Substitutions in a nanobody against a bacterial CXXX repeat peptide modification system protein

A leucine in a loop between helices marks one edge of the site on this bacterial CXXX repeat peptide modification system protein. Beside it lies a helical face of nonpolar side chains bordered by charged ones. The binder is a 126-residue nanobody, numbered sequentially rather than by an antibody scheme. All structures and binding changes here come from computational prediction, with nothing measured at the bench.

Target sequence: MKREKVGVVTKEEGEEILKLYERKLALKEILPSLNSGLLSDEQKNELYEKVLLDTGRTNSAFQLWWDKKSSKYNWKFVENGQWTIDFDTNEIFLVTN

Starting nanobody, the initial lead: QVQLVESGGGLVQAGGSLRLSCAVSGRTFGRLNSGWFRQAPGKEREFVATILKLYGLKLYADSVKGRFTISRDTAKNMVFLQMNSLKIEDTALYYCAVGWPYSRYLPYSEEAYEYWGQGTQVTVSS

Predicted starting complex, target first:
């Protein structure tokens, strides 16, 4: 795995994507819990619809952030590469295999 | 660093009530899942209750549903466990724990929690 710094985003931009990232992961955590037996059928039904809608909205906002920032900053791109962010430094890295 | 300090344990008669408190240090508390686990003598530590960051969702072990209530106060960095209708089998060392919601582990498993208190003893007598 090769890792190259290709940019940096503002503190505000970094906080924006961190919030989306944490929400995205939290929504993934709740889906298995719906099958745990720890919730009533009524609780499961109510949460299922809410989680599906929220997941879709969060995933879309997460992808849109990457699309907008990559267009704004014109980070180096390679086929089969992926961009990552260091949430402590707001640095953007290109990761290749 | 995150440090947890439990309080509110003690000796209580069966049918009685206790409220456990957990003070959580640090600025990350509002981003974490919070839970209570317990360990009776000669038994493995078991899940009691958790309150998730997401939606404030509360999960309870079947053995405590309807009798125990988990809550949190994010402004004061506090987690609580209200225990009503206590039974002798509720006697245990009660641990407060917090962990990141992006864990690979289910929120009712011990592995989902990175930070633990030292525990507070609850003893229920007949």
């Amino acid at each position: 795995m090769k890792r190259e710094k290709v940019g940096v985003v503002t503190k505000e931009e970094g906080e924006e994507i961190l919030k989306l990232y944490e929400r995205k992961l939290a929504l993934k955590e709740i889906l298995p819990s719906l099958n745990s037996g720890l919730l009533s059928d009524e609780q499961k039904n109510e949460l299922y619809e809410k989680v599906l809608l929220d997941t879709g909205r969060t995933n879309s906002a997460f992808q849109l952030w990457w699309d907008k920032k990559s267009s704004k900053y014109n980070w180096k791109f390679v086929e089969n590469g992926q961009w990552t962010i260091d949430f402590d430094t707001n640095e953007i890295f290109l990761v290749t295999n | 660093q995150v440090q947890l300090v439990e309080s509110g344990g003690g000796l209580v008669q069966a049918g009685g009530s206790l409220r456990l408190s957990c003070a959580v240090s640090g600025r990350t508390f509002g981003r974490l899942n919070s839970g209570w686990f317990r360990q009776a003598p000669g038994k493995e530590r078991e899940f009691v209750a958790t309150i998730l960051k997401l939606y404030g969702l509360k999960l309870y072990a079947d053995s405590v549903k309807g009798r125990f209530t988990i809550s949190r106060d994010t402004a004061k960095n506090m987690v609580f466990l209200q225990m009503n209708s206590l039974k002798i089998e509720d006697t245990a060392l009660y641990y407060c724990a917090v962990g990141w919601p992006y864990s690979r582990y289910l929120p009712y498993s011990e592995e989902a929690y990175e930070y633990w208190g030292q525990g507070t003893q609850v003893t229920v007598s007949s």

The first variant is N33K/Y55F. Binder N33, in CDR1, has no steady contact, while Y55, in CDR2, rests against target L27, L47, K50 and D54 and hydrogen-bonds to that aspartate. Predicted engagement of the target wanes, and no reliable pose emerges. Phenylalanine lacks the hydroxyl for that bond, a plausible cost, though the added lysine could also be responsible.

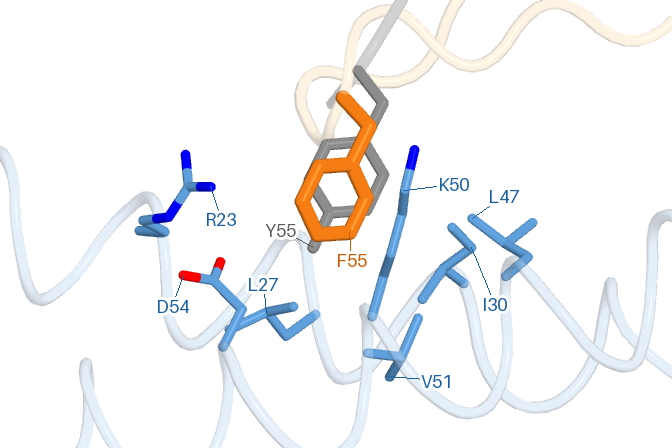
Y55F beside target L27, L47, K50 and D54, with the old side chain gray, the new one orange and target residues blue. In every panel, a dashed line is a polar contact in that particular model; the description keeps to bonds found in a majority of the models.

Next, L54V/L106F alters a CDR2 leucine lying on target A26, L27 and I30 and a CDR3 leucine on target P32. The pair renders the binder less sticky in the prediction, and its placement becomes uncertain. Valine may fall short of the helix, or phenylalanine may fit poorly against the proline.

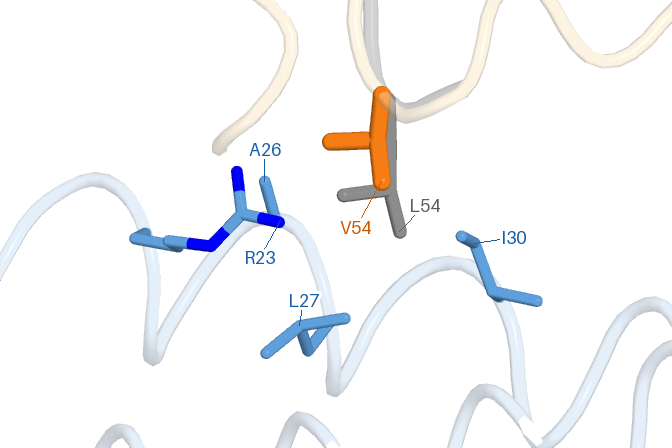
L54V with target R23, A26, L27 and I30.

In L59D/L106I, the CDR2 leucine covering target L38 and L39 changes along with the one on target P32. Compared with the current lead, this produces looser predicted binding, without a dependable pose. A carboxylate is a poor partner for leucines, making L59D the likelier culprit, although it is not isolated.

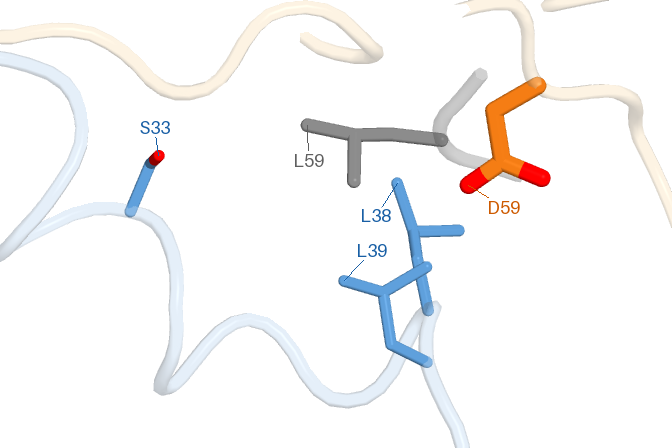
L59D with target S33, L38 and L39.

L59F/Y102V replaces the same leucine on target L38 and L39, plus a CDR3 tyrosine on target L25. Introducing both leaves predicted affinity about unchanged, and the lead stands. Binder F59 keeps both leucines and adds target S33, while V102 still meets target L25. Nonpolar character may matter more than exact shape at these positions.

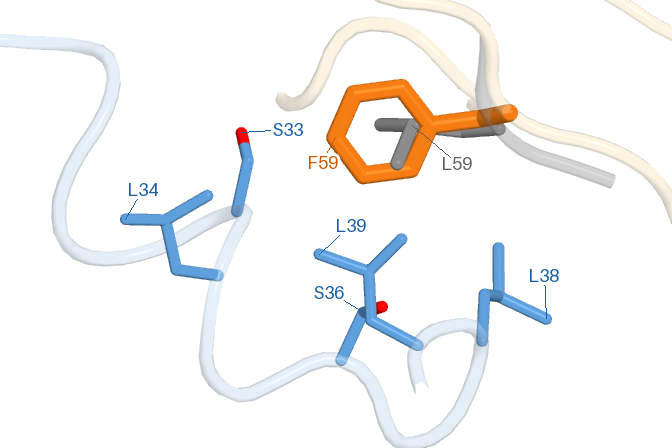
L59F with target S33, L38 and L39.

Y55F/L59H changes the tyrosine bonded to target D54 and the leucine over target L38 and L39. Versus the current lead, it is predicted to bind worse, with no trustworthy pose. Both variants carrying Y55F have now lost ground, which suggests a role for the hydroxyl, but a polar histidine against leucines is another possible cause.

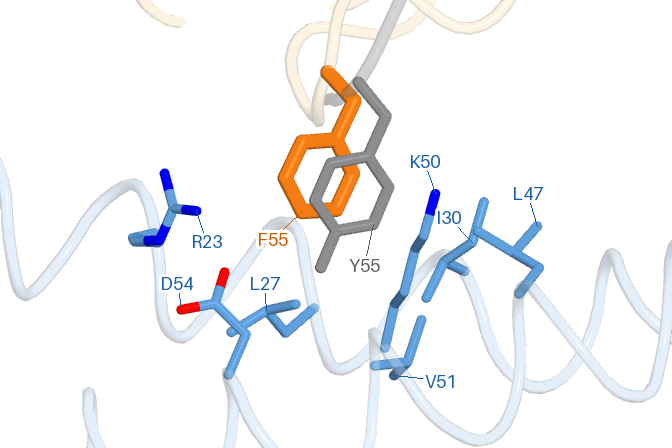
Y55F with target L27, L47, K50 and D54.

Y108D replaces a CDR3 ring lying against target S36 and L38. Modelled engagement persists essentially unchanged, and the substitution is not adopted. The aspartate touches only target L38, and binder L57 loses target I30. The ring appears dispensable here, perhaps because this edge is open enough to keep a charge solvated.

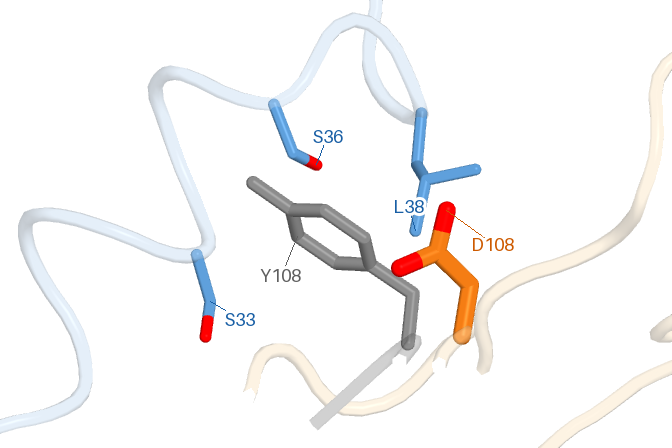
Y108D with target S33, S36 and L38.

S103P/S109Q changes two CDR3 serines, neither in steady contact with the target. The prediction makes this binder far stickier, and it becomes the current lead. Binder P103 now nestles against target L25 and K28, while Q109 makes no lasting contact. Proline offers a nonpolar ring and restricts the backbone, so it is the likelier contributor, though neither substitution is tested alone.

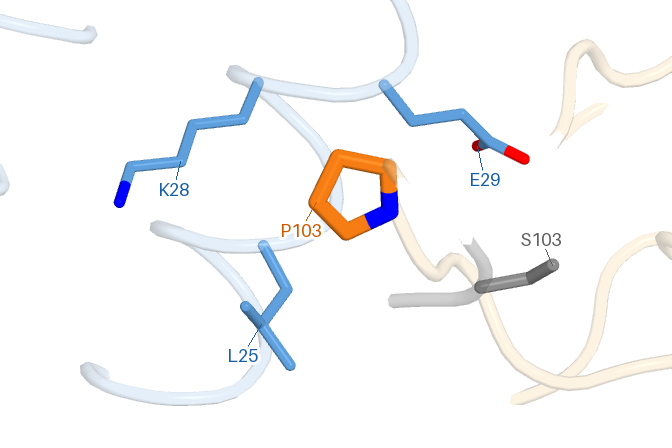
S103P with target L25, K28 and E29, the old binder laid onto the new pose.

R31Y/L52P replaces the CDR1 arginine salt-bridged to target E22 and a CDR2 leucine that, in this lead, touches target I30. It produces much looser computed binding, and the binder cannot be placed reliably. Tyrosine cannot supply the charge, and proline may distort the start of CDR2; either could account for the drop.

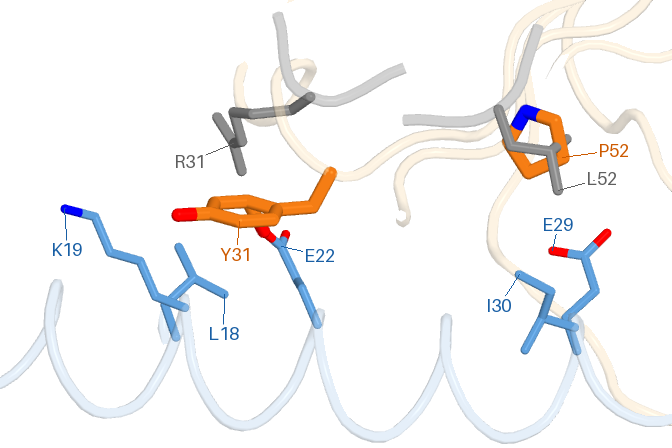
R31Y and L52P with target L18, E22, E29 and I30.

K58T/Y105G involves a CDR2 lysine that grazes target L39 and a CDR3 tyrosine that grazes target E29. Introducing them increases predicted affinity, and both are carried forward. Binder T58 still only brushes target L39, G105 has no steady partner, and binder L52, Y55 and L57 all lose target I30. The contacts do not explain the gain.

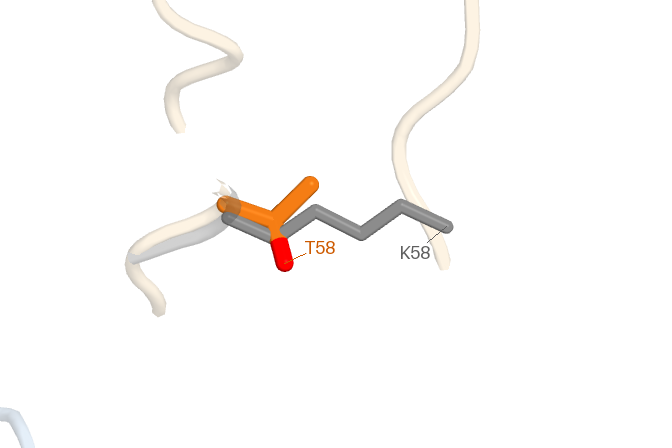
K58T, with no target residue close enough to be drawn.

L54W/L59F enlarges the binder leucine now on target R23, A26, L27 and I30, and the one on target L38 and L39. Versus the current lead, it is expected to bind far worse, and no convincing pose is found. Since L59F was tolerated in an earlier pairing, suspicion falls on tryptophan, which may be too bulky to sit against the helix.

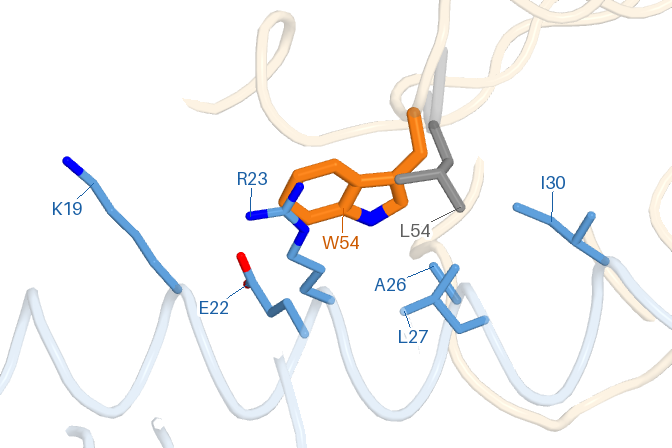
L54W with target R23, A26, L27 and I30.

L106G/Y108N shrinks the CDR3 side chains on target P32 and on target S36 and L38. Predicted engagement weakens. Binder G106 merely skims target S33, and N108 retains only target L38. Elsewhere, binder N33 loses a hydrogen bond to target E29, and binder L54 and L57 lose target R23 and L47, respectively. Given the earlier tolerance of Y108D, uncovering the proline may be the larger cost.

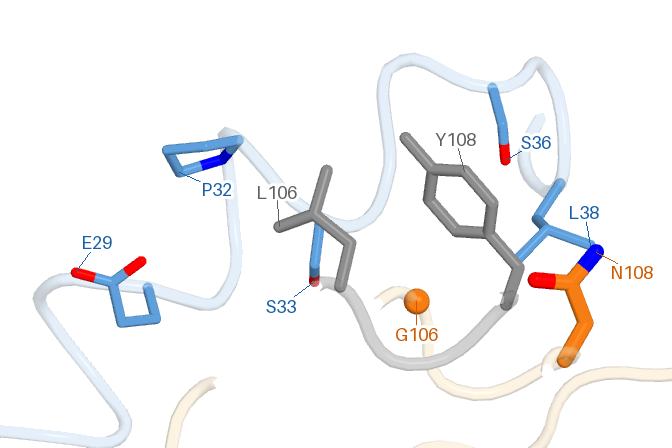
L106G and Y108N with target P32, S33, S36 and L38.

In Y55S/Y102V, the first tyrosine touches target K50 and bonds to D54; the second now lies along target L25, K28 and E29, with a backbone hydrogen bond to E29. The pair renders the modelled binder far less sticky, with no settled pose. Serine keeps a hydroxyl but probably cannot reach the aspartate. Y102V, tolerated before, may also cost more now that the tyrosine does more.

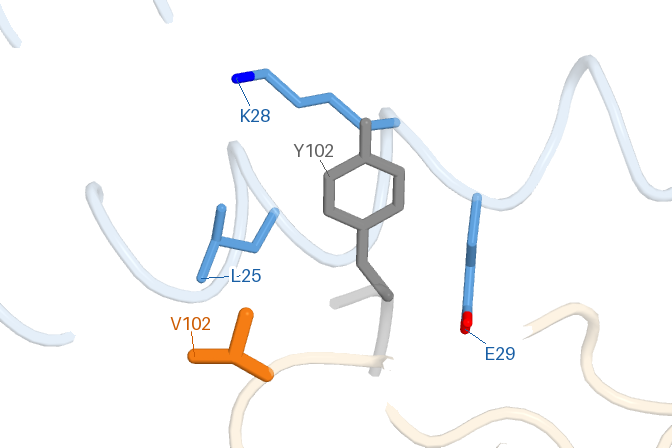
Y102V with target L25, K28 and E29, the variant laid onto the earlier design's pose.

T58P/Y108N changes the threonine brushing target L39 and the tyrosine on target S36 and L38. Compared with the current lead, it produces looser predicted binding. Binder P58 has no steady contact and N108 keeps only target L38, while binder P103 gains target L25 and binder L54 loses target R23. Proline may strain the CDR2 backbone, or the smaller asparagine may cover the target loop less well.

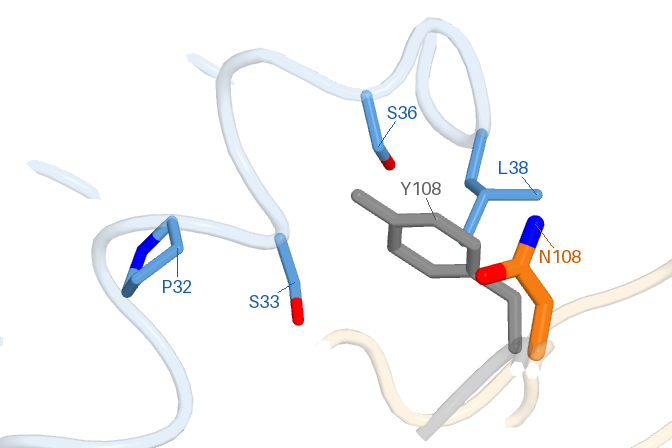
Y108N with target P32, S33, S36 and L38.

Y55R/L57I alters the tyrosine on target K50 and D54 and a neighboring CDR2 leucine on target L47. Introducing these sharply decreases predicted affinity and leaves the pose unresolved. Arginine could in principle pair with the aspartate, but would bring positive charge close to the lysine. Isoleucine, branching nearer the backbone, may also fit poorly.

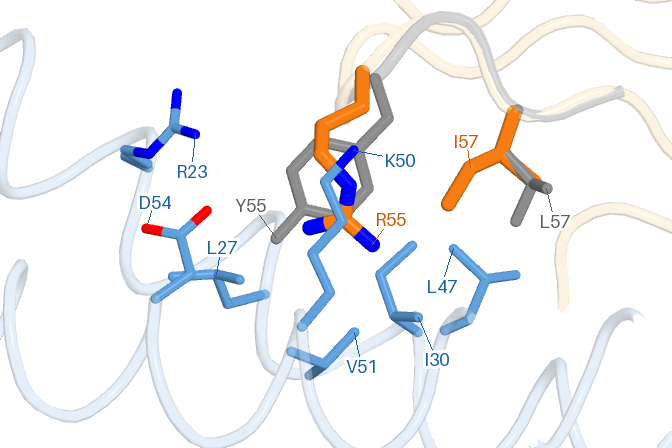
Y55R and L57I with target L27, L47, K50 and D54, the variant laid onto the earlier design's pose.

P107V replaces a CDR3 proline resting on target S33. Versus the current lead, it is predicted to bind better, and it takes over as lead. Binder V107 contacts target E29, I30 and S33, and its backbone hydrogen-bonds to S33. Binder L52 and L57 regain target I30 and P103 touches target L25, though binder L54 loses target R23. Valine has the backbone NH that proline lacks, which, with the broader packing, plausibly explains the gain.

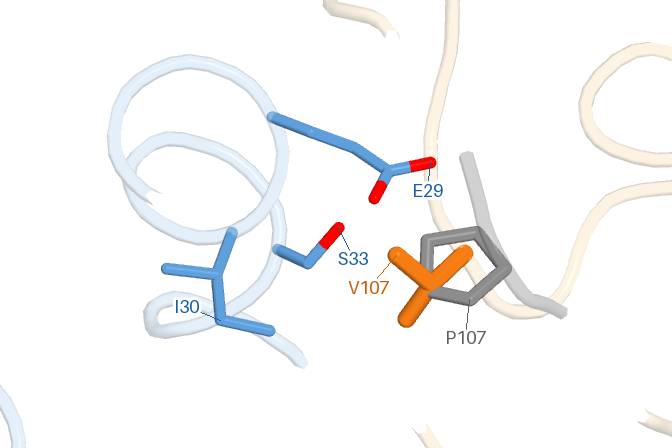
P107V with target E29, I30 and S33.

Y108Q replaces the tyrosine that now spans target S33, S36 and L38. Computed engagement stays about level, so the lead keeps its tyrosine. Glutamine hydrogen-bonds to target S36 and still touches L38, and the backbone of binder Y102 bonds to target E29. Binder F47 loses target L38, however, and V107 loses target I30. Polar gains may simply offset lost packing.

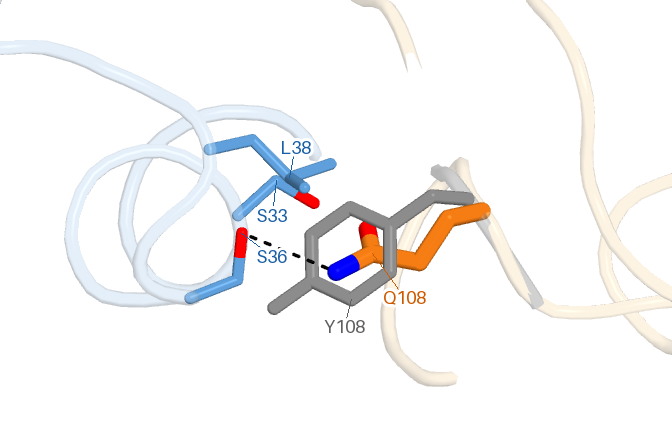
Y108Q with target S33, S36 and L38.

L106R puts a charged side chain in place of the leucine on target P32. It renders the binder less sticky in the model. Arginine still lies against the proline and hydrogen-bonds to its backbone, and binder P101 gains a backbone bond with target A26, but V107 loses target I30. The added bonds may not repay the lost packing and the cost of partly desolvating a charge.

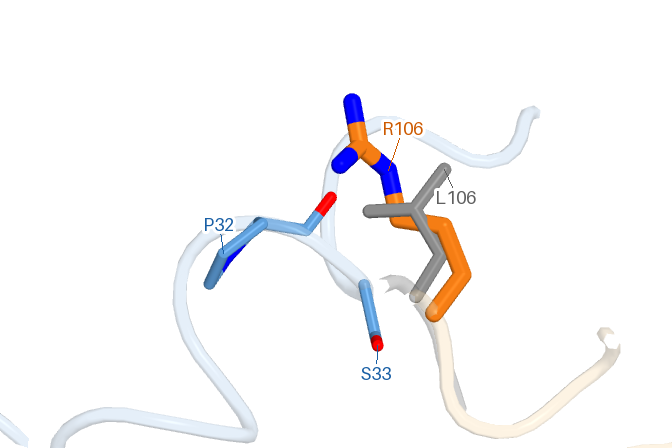
L106R with target P32 and S33.

W100R/Y108N changes a CDR3 tryptophan that skims target E22 and E29, and the tyrosine over target S33, S36 and L38. It produces looser predicted binding. Binder R100 finds no steady partner despite the nearby glutamates, while N108 bonds to target N35 and touches L38. Binder R31 gains target L18, and P101 and Y102 gain target E22, but binder N33, F47 and L52 lose target E29, L38 and I30, respectively. The tryptophan may support the loop's shape, although Y108N has accompanied a decline in each of its pairings.

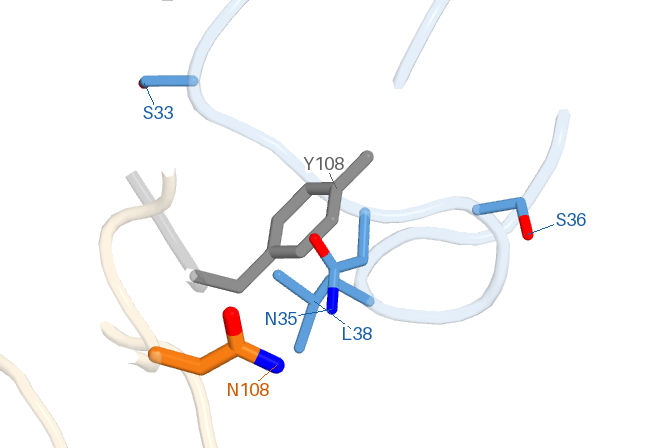
Y108N with target S33, N35, S36 and L38.

The best design overall carries K58T/S103P/Y105G/P107V/S109Q. It has a confidently modelled interface and is predicted to bind far better than the start.

Final sequence: QVQLVESGGGLVQAGGSLRLSCAVSGRTFGRLNSGWFRQAPGKEREFVATILKLYGLTLYADSVKGRFTISRDTAKNMVFLQMNSLKIEDTALYYCAVGWPYPRGLVYQEEAYEYWGQGTQVTVSS

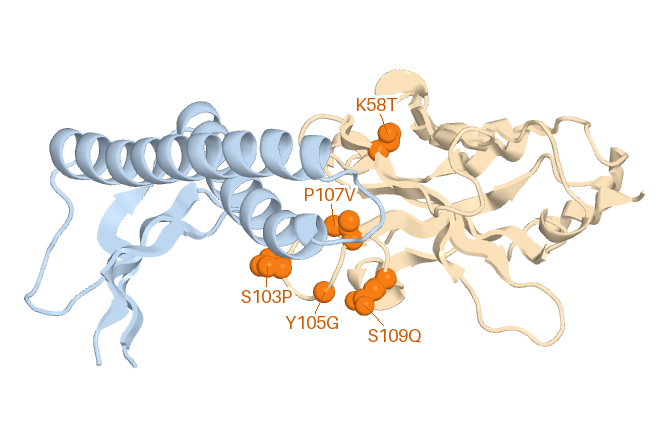
The final complex, with the target pale blue, the binder pale orange and side chains that differ from the start as orange spheres.

For this target, the predictions favor nonpolar cover of the helical face and adjoining loop. Binder leucines 52, 54 and 57 gather around target I30, with L54 also on target A26 and L27, and L57 on target L47. Binder F47 and L59 cover target L38 and L39, respectively. In CDR3, the favored set is Y102 and a compact P103 on target L25, leucine at 106 on target P32, and valine at 107, whose backbone bonds to target S33.

The favored designs also keep polar anchors: binder R31 to target E22, binder N33 to target E29, binder Y55 to target D54, and framework K65 to the backbone of target L38. Binder position 108 is more forgiving, accepting aspartate or glutamine with little predicted change.

The predictions argue most directly against arginine at binder position 106 and proline at 107. Paired substitutions give less certain warnings against replacing R31, Y55 or W100, resizing L54, or placing polar residues at 59, asparagine at 108, glycine at 106, or proline at 52 or 58. Close nonpolar fit with the existing anchors intact is favored over simply adding hydrogen bonds.